The target is the stress responsive A/B barrel domain from Cytophagales.

Target sequence: MFVHHVFFWLKSPNDATVRAEFTKALQELVTISTIRQSHIGIPAATNRPVVDNTYAFSLLLMFDNKADHDDYQDDPDHHRFIERCSAWWERVQVYDAVETD

Starting nanobody, numbered sequentially along the chain: QVQLVESGGGLVQPGRSLRLSCAASGYTVADNWAAWYRQAPGKQRELVASITPSGVTHYADSVKGRFTISRDNGKNTVYLQMNSLKPEDTAVYYCNVDFSGYWGQGTQVTVSS

Structure prediction before any mutation:
């Protein structure tokens, strides 16, 4: 199992139109066939010093392996997501993980 | 310590060509996502071309068939070949690697008669 977890910060994080379009674009993105599971989220209203709740969207993707993740990156729908949305984001942070044992 | 240095811009007439270069230091362009963006005055920065870790390329509709993105892993450099330039291609061009928050100063491309 390969986990690809992406956090997006938006230039205008309180713009309701941008947020609706970003959500719609994420919903389309997660239909790419190599994705085994997905979660599209917002900060969970938790507030402790170790919690980074400053992002606008969380995208969690699970793939069977790294090759399926790499195929996702090559997919035309992945490029379409970047083309539609990259003007709205200010920062992106990625964490990739594989299972222990 | 990551630096991206764009170069190759200039003032050219419509129909001419330019090749932009993006030299990366403190970061490896091999096997990474790379892209060229452009920003015209008063507009948002827009994605123009991208190349995936495996080498698959994608282009905005406005430049498809005219622009070609490539990279030279030996020189740690990303290129944008721009053919058949139009006045609407006038912008500051920026490269970006790995969706990073690092941006250079960009290189100005001006297309006018």

Every structure and binding outcome here is a computed prediction, and none has been measured.

## Step 1: Position 50

In the binder's CDR2, Ser50 hydrogen-bonds to the target's His79. Does changing serine 50 to tyrosine give the target a stronger predicted partner than the starting design?

Result: No, a far weaker one. The variant has no reliable modelled placement on the target, probably because a large, rigid ring cannot fit where serine sits. The starting design remains the incumbent, the best so far.

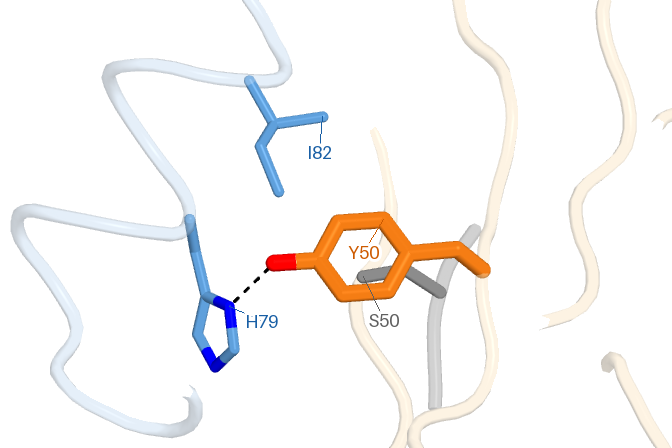
Serine 50 to tyrosine near His79 and Ile82, with the old side chain in gray, the new one in orange and target residues in blue. Here and below, any dashes link polar atoms that lie close in one sampled model; the text goes by what most predictions agree on, which may be fewer bonds.

## Step 2: Position 101

The binder's Gly101, in CDR3, has no consistent contact with the target. Which way does predicted affinity move with glycine 101 to aspartate?

Result: Upward, and this variant becomes the incumbent. Asp101 only grazes Glu90 and Arg91 on a target strand. Attraction to the arginine may help, but the glutamate would oppose it, and such faint contacts do not settle the cause.

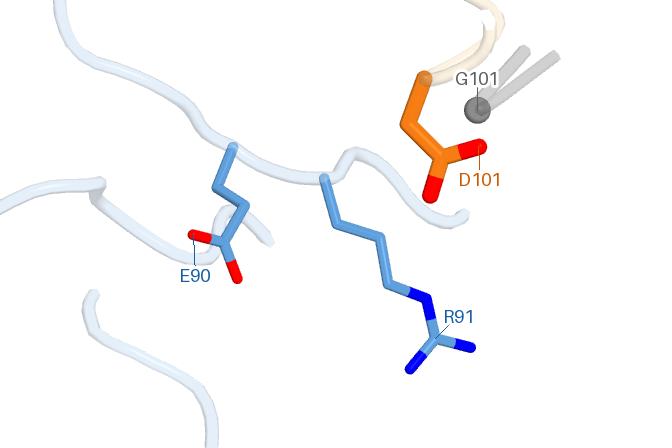
Glycine 101 to aspartate, with the target's Glu90 and Arg91.

## Step 3: Position 54

Ser54 in CDR2 hydrogen-bonds to Asp74, on a target helix. What does serine 54 to aspartate do to computed affinity?

Result: It lowers it sharply, leaving no trustworthy binding pose. A hydroxyl can donate a hydrogen bond to Asp74, whereas a second carboxylate normally cannot and probably repels it. Ser54 stays.

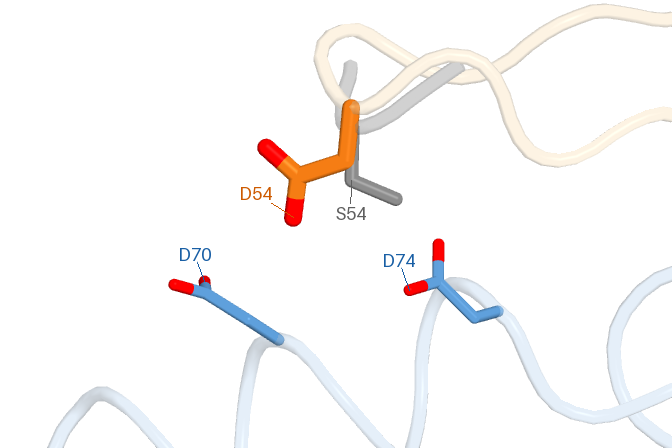
Serine 54 to aspartate, laid onto the earlier design's pose, with the target's Asp70 and Asp74.

## Step 4: Position 58

His58 in CDR2 hydrogen-bonds to the backbone of the target's Asp74 and rests against its Pro76 and His79. Is the histidine 58 to phenylalanine variant predicted to be a stronger binder?

Result: Yes, stronger, and it is the new incumbent. Phe58 keeps both ring contacts but gives up the hydrogen bond, while the binder's Leu47 loses touch with His79. A less polar ring is easier to bury and pairs well with proline, which may outweigh those losses.

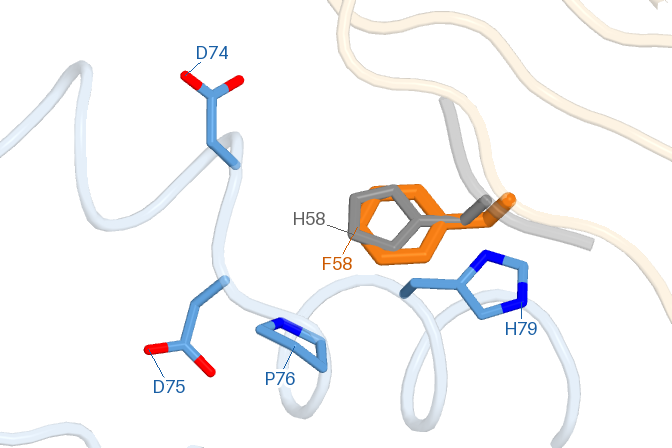
Histidine 58 to phenylalanine, with the target's Asp74, Asp75, Pro76 and His79.

## Step 5: Position 58

The binder's Phe58 now lies against the target's Pro76 and His79. Does phenylalanine 58 to tryptophan make a stronger predicted partner than the incumbent?

Result: No, a much weaker one. Trp58 keeps His79 and reaches Glu83, but loses Pro76. The double ring seems too large to sit as phenylalanine does, so extra aromatic surface is no help in itself. Phe58 stays.

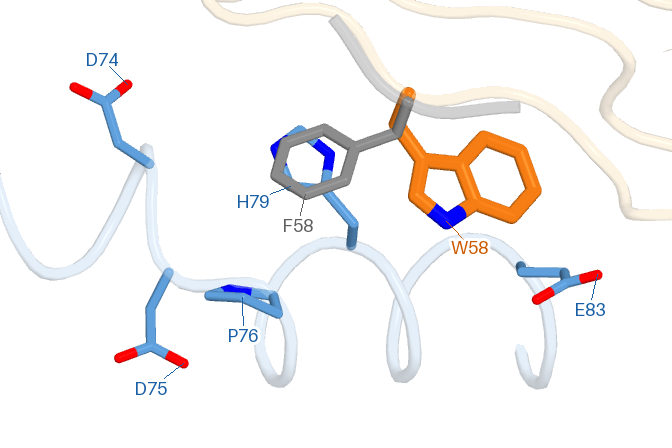
Phenylalanine 58 to tryptophan, with the target's Asp74, Asp75, Pro76, His79 and Glu83.

## Step 6: Position 52

Thr52 in CDR2 both hydrogen-bonds to the target's Asp74 and nestles against it. Where does modelled affinity go with threonine 52 to valine?

Result: Steeply downward, with no dependable placement of the binder. Valine has nearly the shape of threonine, with a methyl in place of the hydroxyl. That points to the hydrogen bond as the likely essential feature, and Thr52 is kept.

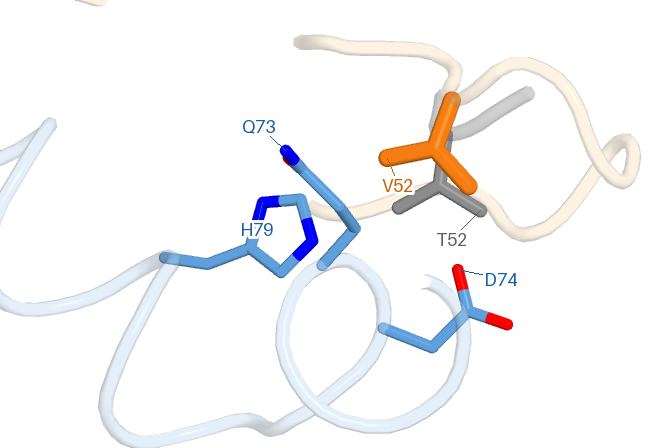
Threonine 52 to valine, with the target's Gln73, Asp74 and His79.

## Step 7: Position 52

The incumbent's Thr52 still holds the target's Asp74 through a hydrogen bond and close packing. What does threonine 52 to proline do to predicted affinity?

Result: It lowers it greatly, and again no convincing complex emerges. Like valine, proline has no hydroxyl to offer Asp74, and its constrained backbone may also distort CDR2. The incumbent stands.

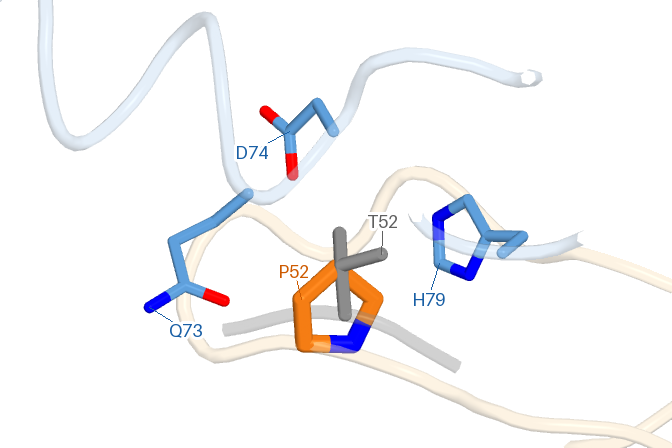
Threonine 52 to proline, with the target's Gln73, Asp74 and His79.

## Step 8: Position 33

Trp33 in CDR1 leans on Ile82, a hydrophobic side chain on a target helix. Is the tryptophan 33 to glutamine variant expected to bind more strongly?

Result: No, it is a weaker binder. Gln33 makes no lasting target contact, though the binder's Leu47 regains His79. A smaller, polar side chain probably cannot cover the isoleucine as the broad indole ring does. Trp33 stays.

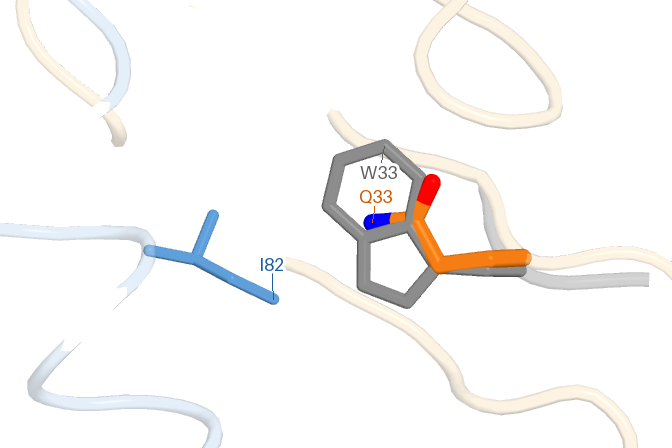
Tryptophan 33 to glutamine, with the target's Ile82.

## Step 9: Position 58

The incumbent's Phe58 spans the target's Pro76 and His79. Would phenylalanine 58 to methionine give the target a stronger partner in the prediction?

Result: No, a weaker one. Met58 touches His79, as Leu47 now does too, but misses Pro76. A flexible hydrophobic chain appears to be a poor stand-in for a flat ring of the right size, and the substitution is dropped.

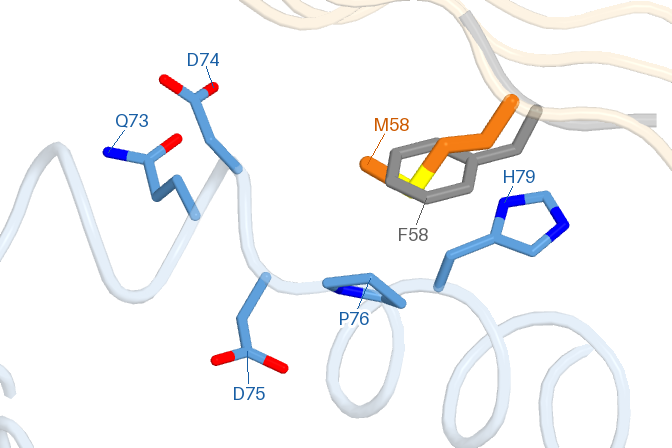
Phenylalanine 58 to methionine, with the target's Gln73, Asp74, Asp75, Pro76 and His79.

## Step 10: Position 55

Gly55 sits in CDR2 without any regular target contact. Which direction does computed affinity take with glycine 55 to aspartate?

Result: Neither; it stays about level. Asp55 also stays clear of the target, while the binder's Leu47 picks up His79. The charge that is so costly at neighbouring position 54 is tolerated here, presumably because it does not face Asp74. The incumbent keeps Gly55.

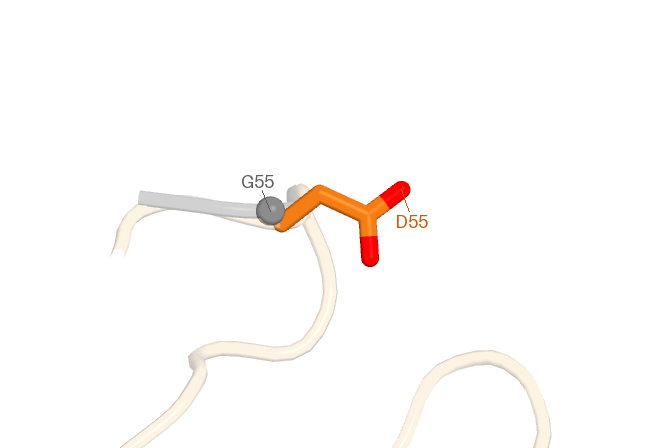
Glycine 55 to aspartate, with no target residue close enough to be drawn.

## Step 11: Position 58

Phe58 remains the binder's link to both Pro76 and His79 on the target. How does phenylalanine 58 to proline affect expected affinity?

Result: It lowers it a great deal. Pro58 retains only His79, and elsewhere Trp33 comes off the target's Ile82 while Thr52 loses its packing against Asp74. Beyond removing the aromatic ring, proline may disturb the backbone and shift the whole binding face. Phe58 is retained.

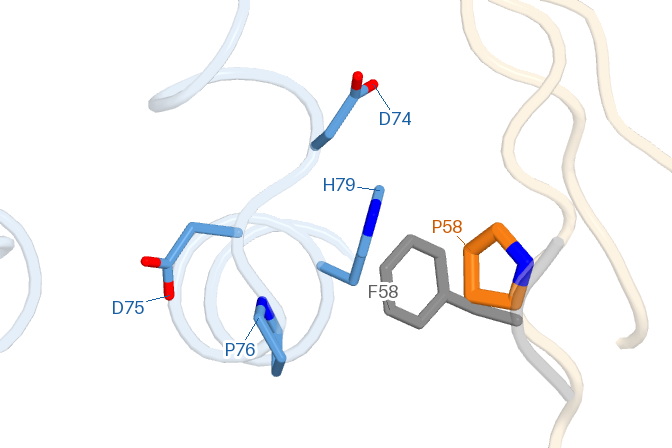
Phenylalanine 58 to proline, with the target's Asp74, Asp75, Pro76 and His79.

## Step 12: Position 59

Tyr59 in CDR2 only brushes the target's His79. Is the tyrosine 59 to arginine variant a stronger binder as modelled?

Result: No, it binds about as well. Arg59 is just as marginal a contact, suggesting that this side chain contributes little. The binder's Gln44 and Leu47 gain contacts with Ala87 and His79 respectively, without a clear benefit. Tyr59 stays.

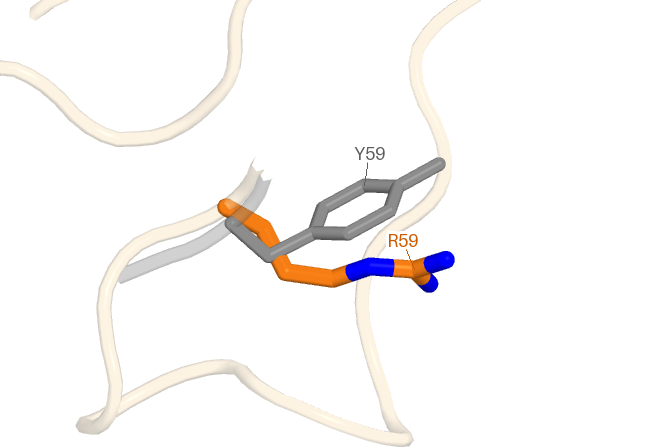
Tyrosine 59 to arginine, with no target residue near enough to be drawn.

## Step 13: Position 56

Val56 in CDR2 presses against the target's Asp74. Does valine 56 to glycine offer the target a stronger predicted partner than the incumbent?

Result: No, a far weaker one. Gly56 hardly reaches Asp74, and a new contact between that residue and the binder's Phe58 does not compensate. Valine probably shelters the hydrogen bonds from Thr52 and Ser54, and glycine may also loosen the loop. Val56 is kept.

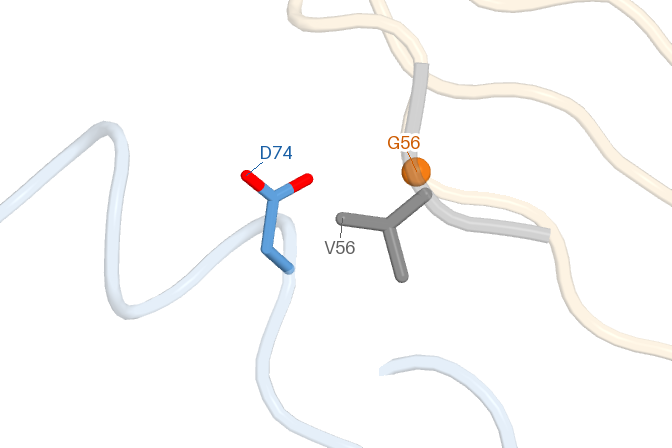
Valine 56 to glycine, with the target's Asp74.

## Step 14: Position 50

In the incumbent, Ser50 of CDR2 makes only glancing contact with the target's His79. Which way does predicted affinity move with serine 50 to glutamate?

Result: Upward, making this the incumbent. Glu50 hydrogen-bonds to His79, and the binder's Phe58 adds a contact with Asp74. Glutamate seems to supply reach without the bulk of tyrosine, and its carboxylate is a good acceptor for a histidine NH.

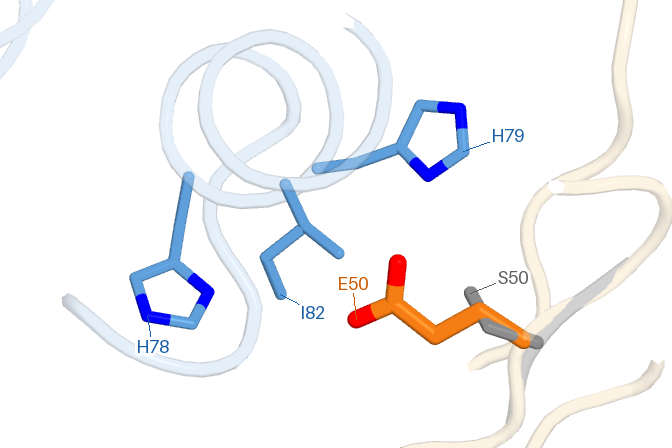
Serine 50 to glutamate, with the target's His78, His79 and Ile82.

## Step 15: Position 33

The binder's Trp33 still covers the target's Ile82. What does tryptophan 33 to valine do to modelled affinity?

Result: It lowers it sharply. Val33 touches Gln73 instead of Ile82, and the interface rearranges. The binder's Tyr37 loses a hydrogen bond to Ser86 and its Phe99 leaves Trp89, while its Gln44, Leu47 and Phe58 gain contacts with Ala87, His79 and Asp75 respectively. Taken with the glutamine result, this suggests the position needs tryptophan's size, and Trp33 stays.

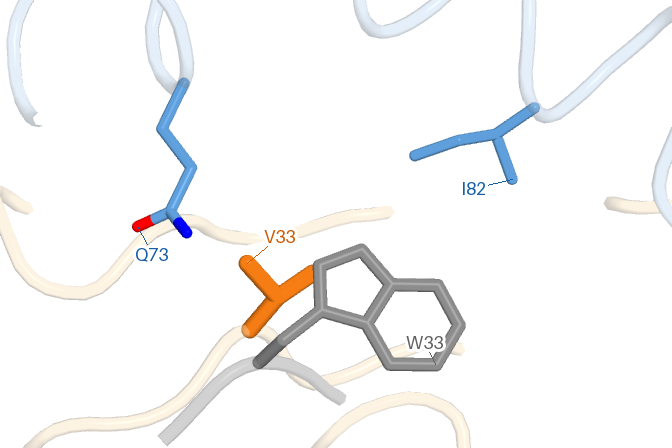
Tryptophan 33 to valine, with the target's Gln73 and Ile82.

## Step 16: Position 50

The incumbent's Glu50 hydrogen-bonds to the target's His79. Is the glutamate 50 to asparagine variant predicted to bind more strongly?

Result: No, it binds more weakly, and Glu50 is kept. Asn50 also hydrogen-bonds to His79, so the contacts alone do not explain the drop. Glutamate's charge or extra length may make for a better bond.

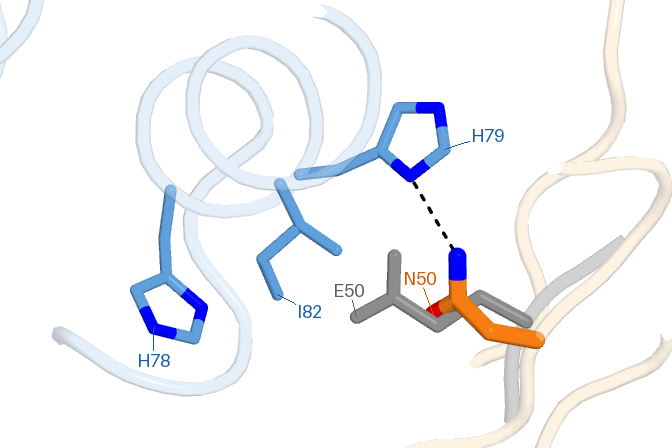
Glutamate 50 to asparagine, with the target's His78, His79 and Ile82.

## What this target wants

The best design comes from step 14 and carries glycine 101 to aspartate, histidine 58 to phenylalanine and serine 50 to glutamate. It is predicted to bind far better than the starting nanobody, with a confidently modelled interface.

Final sequence: QVQLVESGGGLVQPGRSLRLSCAASGYTVADNWAAWYRQAPGKQRELVAEITPSGVTFYADSVKGRFTISRDNGKNTVYLQMNSLKPEDTAVYYCNVDFSDYWGQGTQVTVSS

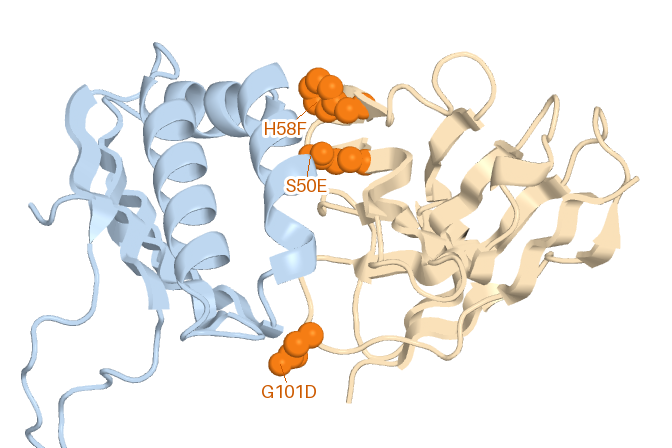
The final complex, with the target in pale blue, the binder in pale orange and the side chains that differ from the start as orange spheres.

The predictions favor a binder that meets a mostly helical surface with closely matched side chains. The target's Asp74 wants hydroxyl donors at binder positions 52 and 54, with Val56 alongside. Its His79 is best served by glutamate at 50 and phenylalanine at 58, where the ring also covers Pro76, a contact lost by tryptophan, methionine and proline alike.

The target's Ile82 calls for a broad hydrophobic cover from Trp33, joined by Leu47 and Phe99. The binder's Phe99 also meets Trp89, and its Tyr37 hydrogen-bonds to Ser86, though positions 37, 47 and 99 go untested. Aspartate is favored over glycine at 101 for uncertain reasons, while 55 and 59 each tolerate the one charged residue tried.

The predictions argue against putting a negative charge at 54, removing the hydroxyl at 52, shrinking 33 or 56, placing proline at 52 or 58, and crowding 50 or 58 with an oversized ring.